# Mutating a nanobody against PqqD

The target is the pyrroloquinoline quinone biosynthesis peptide chaperone PqqD from Beijerinckiaceae: MTEDDFTGEARPYLLRGVRLKHDQVRKCWVLLAPERFLRLNGISVDILQRCDGAAPLARIVDELTQKYQADRAVVERDVRALLAGLYDKRMLGL

The starting nanobody and first reference, numbered sequentially: EVQLVESGGGVVQPGGSLRLSCAASGFTFRYIDSYWYRQAAGIERELIASIDSDGSTNYVKSVKGRFTISRDNSENTMYLQMNSLRAEDTGLYYCAKPRSPFFVLYRNGKIPDLYWGQGTLVTVSS

Here is the predicted structure of the unmutated complex.
Amino acid sequence: MTEDDFTGEARPYLLRGVRLKHDQVRKCWVLLAPERFLRLNGISVDILQRCDGAAPLARIVDELTQKYQADRAVVERDVRALLAGLYDKRMLGL
Amino acid sequence: EVQLVESGGGVVQPGGSLRLSCAASGFTFRYIDSYWYRQAAGIERELIASIDSDGSTNYVKSVKGRFTISRDNSENTMYLQMNSLRAEDTGLYYCAKPRSPFFVLYRNGKIPDLYWGQGTLVTVSS
């Protein structure tokens, strides 16, 4: 019997002072934070646009699996890896 | 373990050509944005060319039209074809990739947090 654990039911959100923004000078998307920023690739933008504090991780994975027509296990691994990395950098909450 | 090994540097006369290679291990170029940087003496490393995961390329003005970035996913190798070389192209050339398949971290405003190769020296002199 399998239930979603708290990571599947987690509702990721950007921490205070962290913003997703399109950088018109560099023509790319960035995640802005105090004294640093991340230049994002397209997959990361898609993930972070869904990190609104309301969408469960499981739903984010489902939607991106459908969008990319990809293996769900691979999408989940990539989503979790991105979110874990941002959590470790103090840019994202769960 | 991630490794990047540049080769193909050397001494060349102005107007000449060189092809730099970057052999990768521990990751696959196919899915990752990748970069060539160069560093002239007394200057910070500067981005000169990039290729993203979908194959799109970008160049700084000083090399556009003369340099071509490419990759061969079957050999897991990235290249920089450098034509019409000028004295100001002299420097150490580094290949680089993000530490994350998802983003590049910039701290202190300008310094990207990348994996770097050791560099290959290109000298353009008459």
């Amino acid at each position: 019997m399998t239930e979603d654990d708290f990571t599947g039911e987690a509702r990721p959100y950007l921490l205070r002072g962290v913003r997703l923004k399109h950088d018109q000078v560099r023509k790319c998307w960035v995640l802005l934070a105090p004294e640093r920023f991340l230049r994002l690739n397209g997959i990361s933008v898609d993930i972070l646009q869904r990190c609104d504090g309301a969408a469960p991780l499981a739903r984010i994975v489902d939607e991106l699996t459908q969008k990319y027509q990809a293996d769900r296990a691979v999408v989940e691994r990539d989503v979790r890896a991105l979110l874990a990395g941002l959590y470790d950098k103090r840019m994202l909450g769960l | 373990e991630v490794q990047l090994v540049e080769s193909g540097g050397g001494v060349v006369q102005p107007g000449g050509s060189l092809r730099l290679s970057c052999a990768a291990s521990g990751f696959t170029f196919r899915y990752i944005d990748s970069y060539w940087y160069r560093q002239a003496a007394g200057i910070e490393r500067e981005l000169i060319a990039s290729i993203d995961s979908d194959g799109s390329t970008n160049y700084v003005k000083s090399v556009k039209g003369r340099f071509t970035i490419s990759r061969d996913n079957s050999e897991n190798t990235m290249y920089l074809q450098m034509n019409s070389l000028r004295a100001e192209d002299t420097g150490l050339y580094y290949c680089a990739k993000p530490r994350s398949p998802f983003f590049v971290l910039y701290r202190n405003g300008k310094i990207p947090d990348l994996y770097w190769g050791q560099g290959t020296l290109v000298t353009v002199s008459s």

Every structure and binding outcome here is predicted, not measured.

## 1. Phe103Ala

The binder's CDR3 residue Phe103 rests against the target's Leu38, Leu40, Leu82, Leu86 and Lys89. What does alanine do here?

Predicted affinity decreases sharply, and the binder cannot be placed reliably. A methyl group probably leaves this largely hydrophobic patch between strand and helix unfilled.

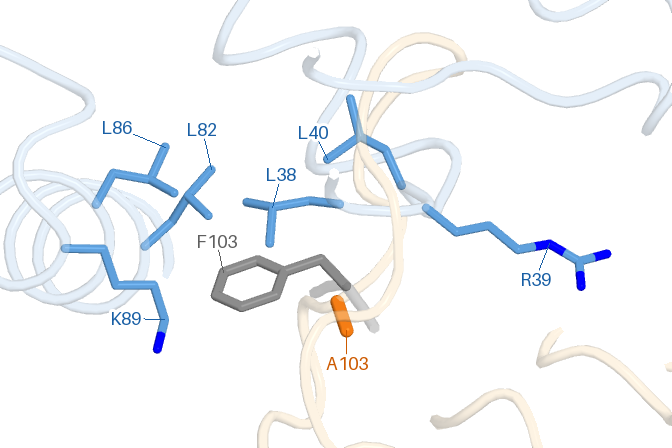
Phe103Ala overlaid on the reference pose, with the old side chain gray, the new one orange, and target residues including Leu38, Leu40 and Leu82 blue. Dashes in these pictures mark polar contacts in a single prediction; some don't hold up in repeat predictions, and the text doesn't count them.

## 2. Asp33Gln

Asp33, in CDR1, only grazes the target's Asn41. Does a neutral glutamine make a difference?

Predicted affinity is essentially unchanged, and the reference stays. Gln33 finds no consistent partner, suggesting that the glancing contact matters little.

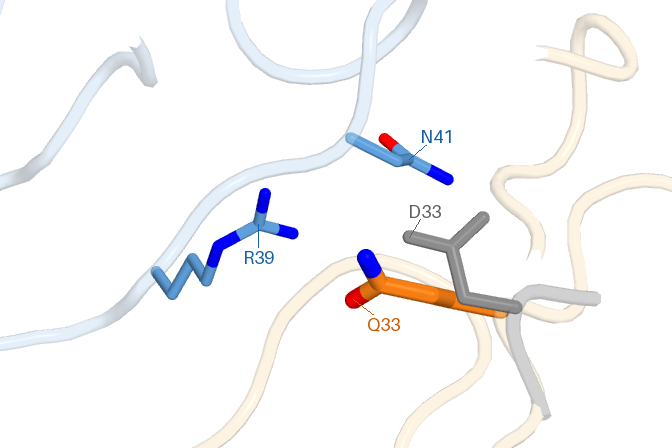
Asp33Gln beside target Arg39 and Asn41.

## 3. Val104Thr + Tyr106Glu

In CDR3, Val104 and Tyr106 form main-chain hydrogen bonds with target strand residues Arg39 and Phe37, respectively, and Tyr106 also leans on Phe37. How do threonine and glutamate fare?

This candidate is a much poorer predicted binder, with no dependable pose. Losing nonpolar surface may destabilize the strand pairing, though the mutations cannot be judged separately.

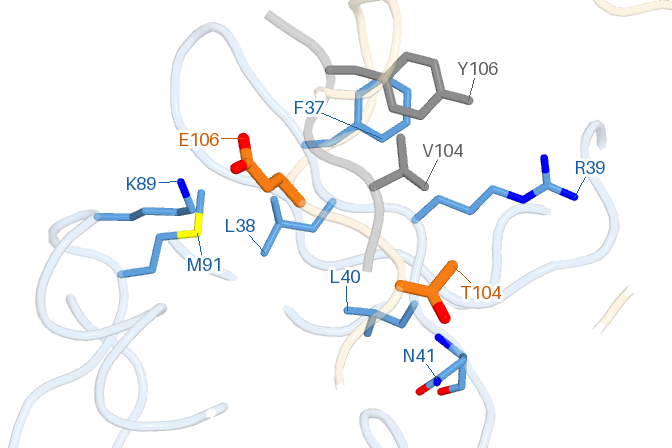
Val104Thr + Tyr106Glu overlaid on the reference pose, near target Phe37 and Arg39.

## 4. Val104Ala

Val104 bonds to the target's Arg39 through the backbone. Does shrinking its side chain to alanine matter?

The mutation is expected to hurt, and the binding geometry becomes uncertain. Valine favors an extended backbone more than alanine does, so it may hold the loop in shape for pairing.

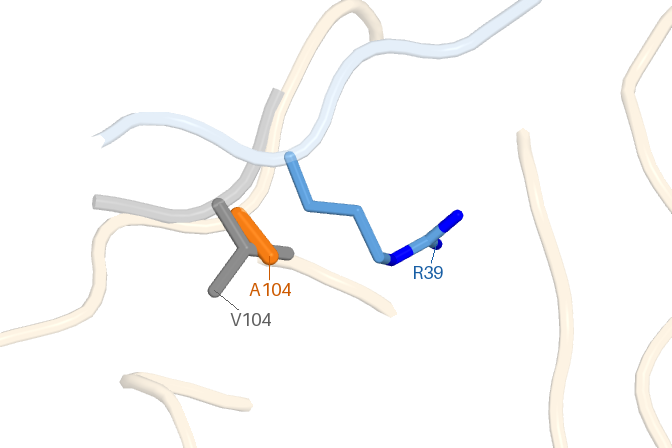
Val104Ala beside target Arg39.

## 5. Ile32Val + Val104Ile

Ile32, in CDR1, has no persistent target contact, while Val104 pairs with the target's Arg39. What if they trade residue types?

Predicted binding holds level, so neither mutation is kept. Val32 also lacks a partner, and Ile104 preserves the backbone bond, plausibly because it is β-branched and hydrophobic like valine.

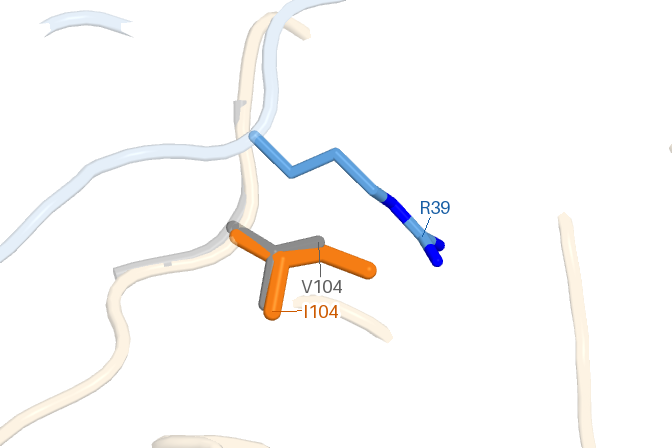
Val104Ile beside target Arg39.

## 6. Val104Glu + Leu105Trp

Next to Val104 and its bond to target Arg39, the binder's Leu105 lies against target Arg36 and Leu38. What follows from glutamate at 104 and tryptophan at 105?

Predicted affinity decreases steeply, and no trustworthy pose emerges. Glutamate may support the strand poorly, tryptophan may be too bulky, or both.

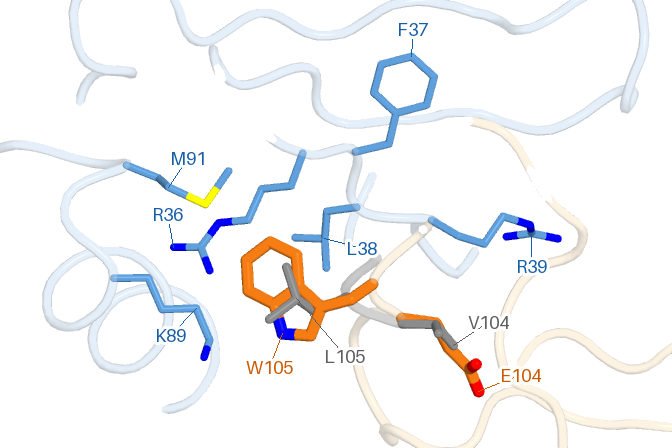
Val104Glu + Leu105Trp near target Arg36, Phe37, Leu38 and Arg39.

## 7. Phe103Val

Phe103 occupies the target's leucine-rich patch. How does valine, smaller but still hydrophobic, compare?

It is expected to hurt badly, leaving the binder's placement unresolved. Taken with alanine, this suggests that the patch needs the ring's reach and bulk as well as its hydrophobicity.

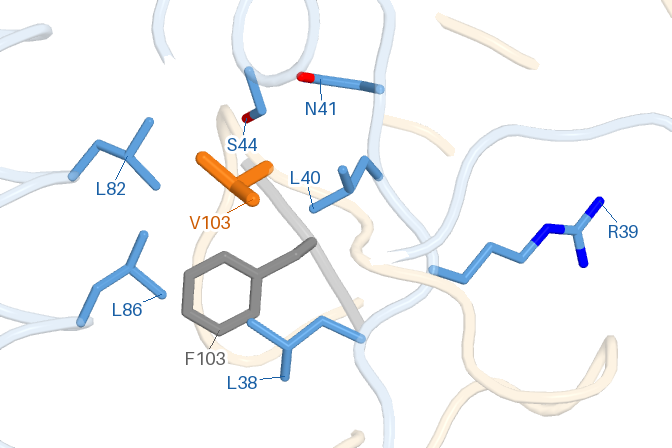
Phe103Val overlaid on the reference pose, among target Leu38, Leu40, Leu82 and Leu86.

## 8. Phe102Thr

Phe102, in CDR3, covers the target helix at Asp78, Ala81 and Leu82, while its backbone bonds to target Asn41 and Ser44. What happens with threonine?

The result is a far poorer predicted binder whose contacts cannot be assigned with confidence. A small polar side chain probably cannot replace the ring against the helix.

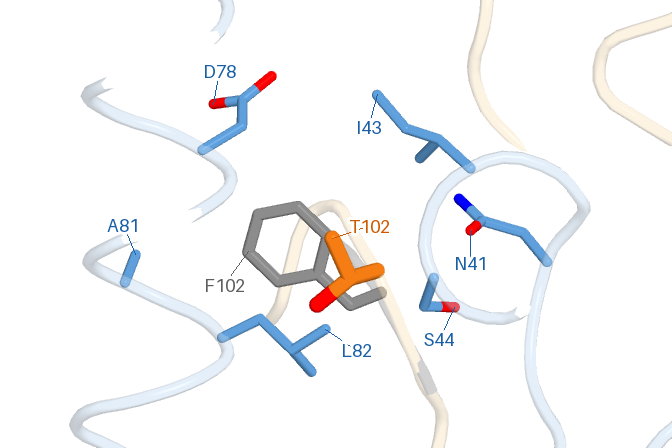
Phe102Thr near target Asn41, Ser44, Asp78, Ala81 and Leu82.

## 9. Tyr31Asp

Tyr31, in CDR1, makes no lasting contact with the target. Does aspartate change anything?

Predicted affinity increases, and this candidate becomes the reference. Asp31 makes no lasting contact either, so the contacts do not explain the gain.

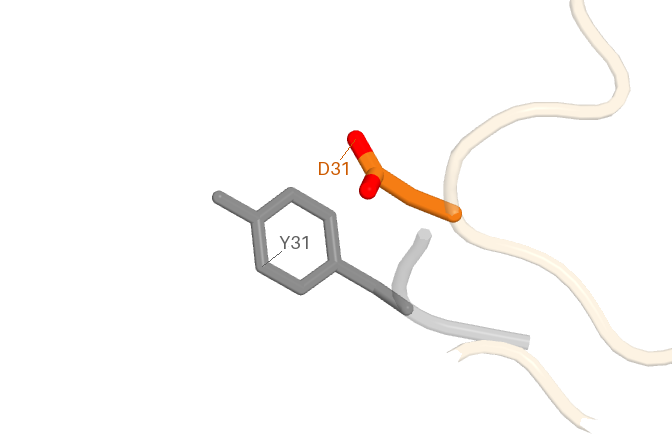
Tyr31Asp, with no target residue near enough to draw.

## 10. Asn108Arg

In the new reference, CDR3's Asn108 touches the target's loop residue Glu35 and shares a backbone hydrogen bond with it. What does arginine's positive charge do?

Predicted affinity stays about the same, and the reference stands. Arg108 keeps those contacts and adds a salt bridge to Glu35, but the binder's Tyr106 loses a hydrogen bond to target Arg39. The changes may cancel.

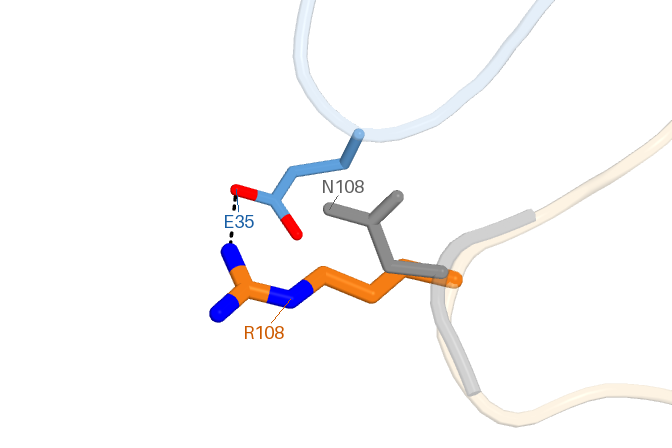
Asn108Arg beside target Glu35.

## 11. Pro112Thr

Pro112 lies late in CDR3, without a regular partner on the target. How does threonine fare there?

It gives a better predicted binder and joins Asp31 in the reference. Thr112 has no regular partner either, but the binder's Asp33 and Asp113 gain salt bridges to target Arg39 and Lys89, respectively. The binder's Val104 now presses against Arg39, while Tyr106 loses its hydrogen bond to it. Removing proline's constraint may let the loop settle differently.

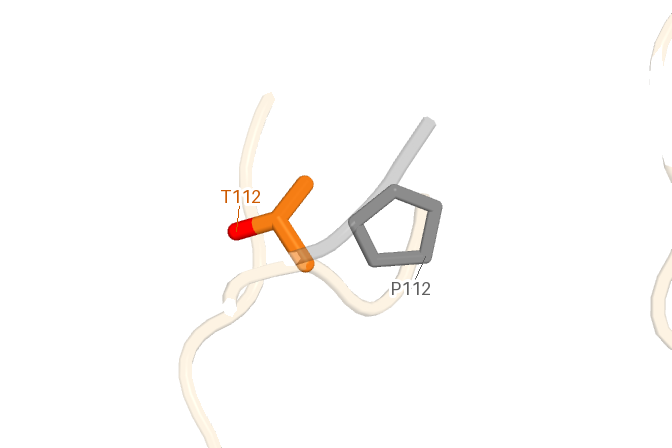
Pro112Thr, with the old binder overlaid on the new pose and no target residue near enough to draw.

## 12. Phe102Gly + Val104Ile

Phe102 covers the target helix, and Val104 both touches and bonds to target Arg39. What comes of glycine at 102 with isoleucine at 104?

Predicted affinity decreases greatly. Gly102 keeps the backbone bonds but loses the helix contacts, and neighboring Phe103 parts from target Leu40. Ile104 retains valine's contacts, making the missing ring the likelier cause.

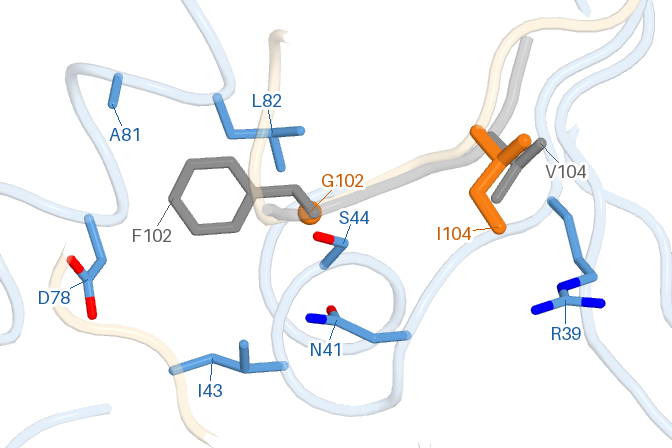
Phe102Gly + Val104Ile near target Arg39, Asn41, Asp78 and Leu82.

## 13. Phe102Val + Val104Tyr

With Phe102 against the target helix and Val104 against target Arg39, what if 102 becomes valine and 104 tyrosine?

The pair is expected to hurt severely. Tyr104 preserves the Arg39 contacts, but Val102 holds only target Ser44 and Leu82. The binder's Pro101 loses its bond to target Asn41, and Phe103 exchanges target Leu40 for Gly85. Reduced helix coverage probably contributes, although tyrosine may too.

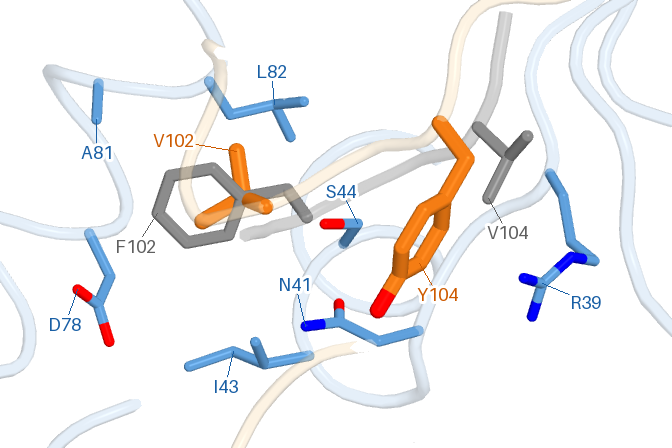
Phe102Val + Val104Tyr near target Arg39, Ser44 and Leu82.

## 14. Val104Ile

Val104 lies along the target's Arg39, bonded backbone to backbone. What does isoleucine do alone?

Predicted binding is effectively unaltered, as are the contacts, and the reference keeps valine. This points to Phe102Gly as the source of the loss in candidate 12.

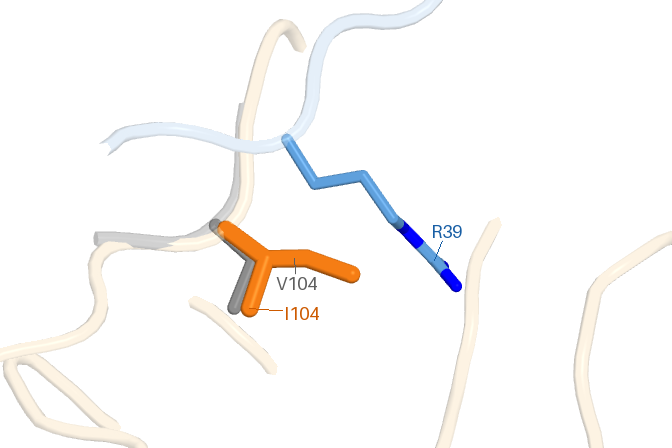
Val104Ile next to target Arg39.

## 15. Phe102Lys

Phe102 meets the target's acidic Asp78 as well as Ala81 and Leu82. How does lysine compare?

This is a much poorer predicted binder. Lys102 forms a salt bridge with Asp78 and retains target Leu82 and Ser44, but loses Ala81. Both it and Pro101 give up their bonds to target Asn41, and Phe103 leaves target Leu40. A charge pair apparently cannot make up for the ring's fit.

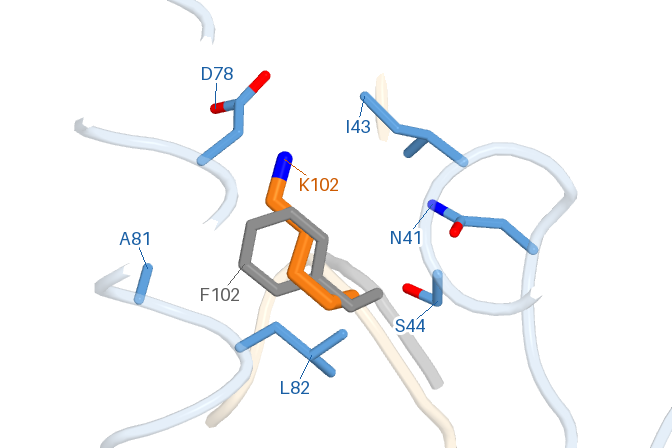
Phe102Lys near target Asn41, Asp78, Ala81 and Leu82.

## 16. Asn108Arg + Asp113Glu

In CDR3, Asn108 shares a backbone bond with target Glu35, and Asp113 forms a salt bridge with target Lys89. What do arginine and glutamate do together?

They are expected to help, and both enter the reference. Arg108 trades the backbone bond for a salt bridge to Glu35, Glu113 maintains the Lys89 bridge, and Phe103 loses touch with target Leu86. Longer side chains may reach these charges more comfortably. Asn108Arg was neutral on an earlier reference, but Asp113Glu is untested alone, so the credit stays with the pair.

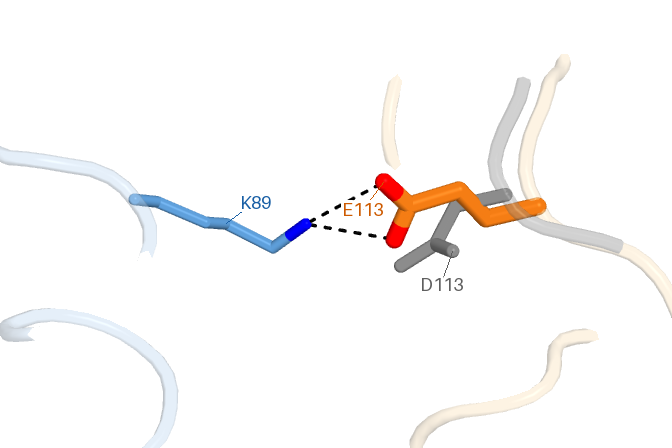
Asp113Glu beside target Lys89.

## What the predictions favor

Candidate 16 is the best overall. It carries Tyr31Asp + Asn108Arg + Pro112Thr + Asp113Glu and is a far better predicted binder than the start, with a confidently modelled interface.

Its sequence: EVQLVESGGGVVQPGGSLRLSCAASGFTFRDIDSYWYRQAAGIERELIASIDSDGSTNYVKSVKGRFTISRDNSENTMYLQMNSLRAEDTGLYYCAKPRSPFFVLYRRGKITELYWGQGTLVTVSS

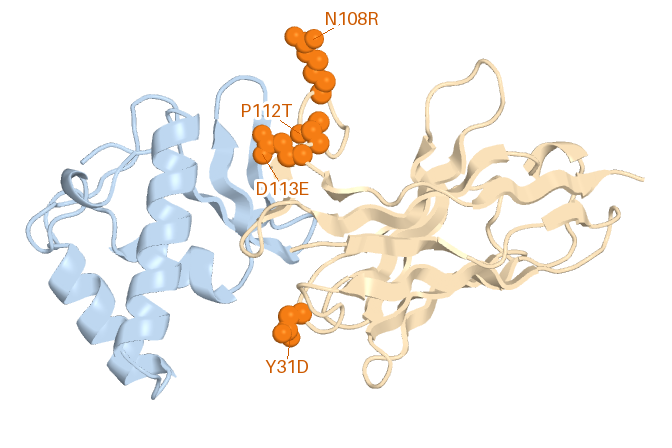
The final complex, with the target pale blue, the binder pale orange and the mutated side chains as orange spheres.

The predictions favor a CDR3 that pairs its backbone with the target's strand and presents large hydrophobic rings beside it: Phe102 against the target helix at Ala81 and Leu82, and Phe103 among target Leu38, Leu40 and Leu82. Binder position 104 suits valine or isoleucine. Leu105 and Tyr106 are reasonable to retain, though each is mutated only alongside position 104.

Around this core, the favored design pairs binder Asp33, Arg108 and Glu113 with target Arg39, Glu35 and Lys89, respectively, although an added salt bridge does not guarantee a predicted gain. Aspartate at binder position 31 and threonine at 112 are also favored, seemingly indirectly.

The predictions argue against shrinking either phenylalanine, placing lysine at 102 or alanine at 104, and the combinations that put glutamate into the binder's strand-pairing segment.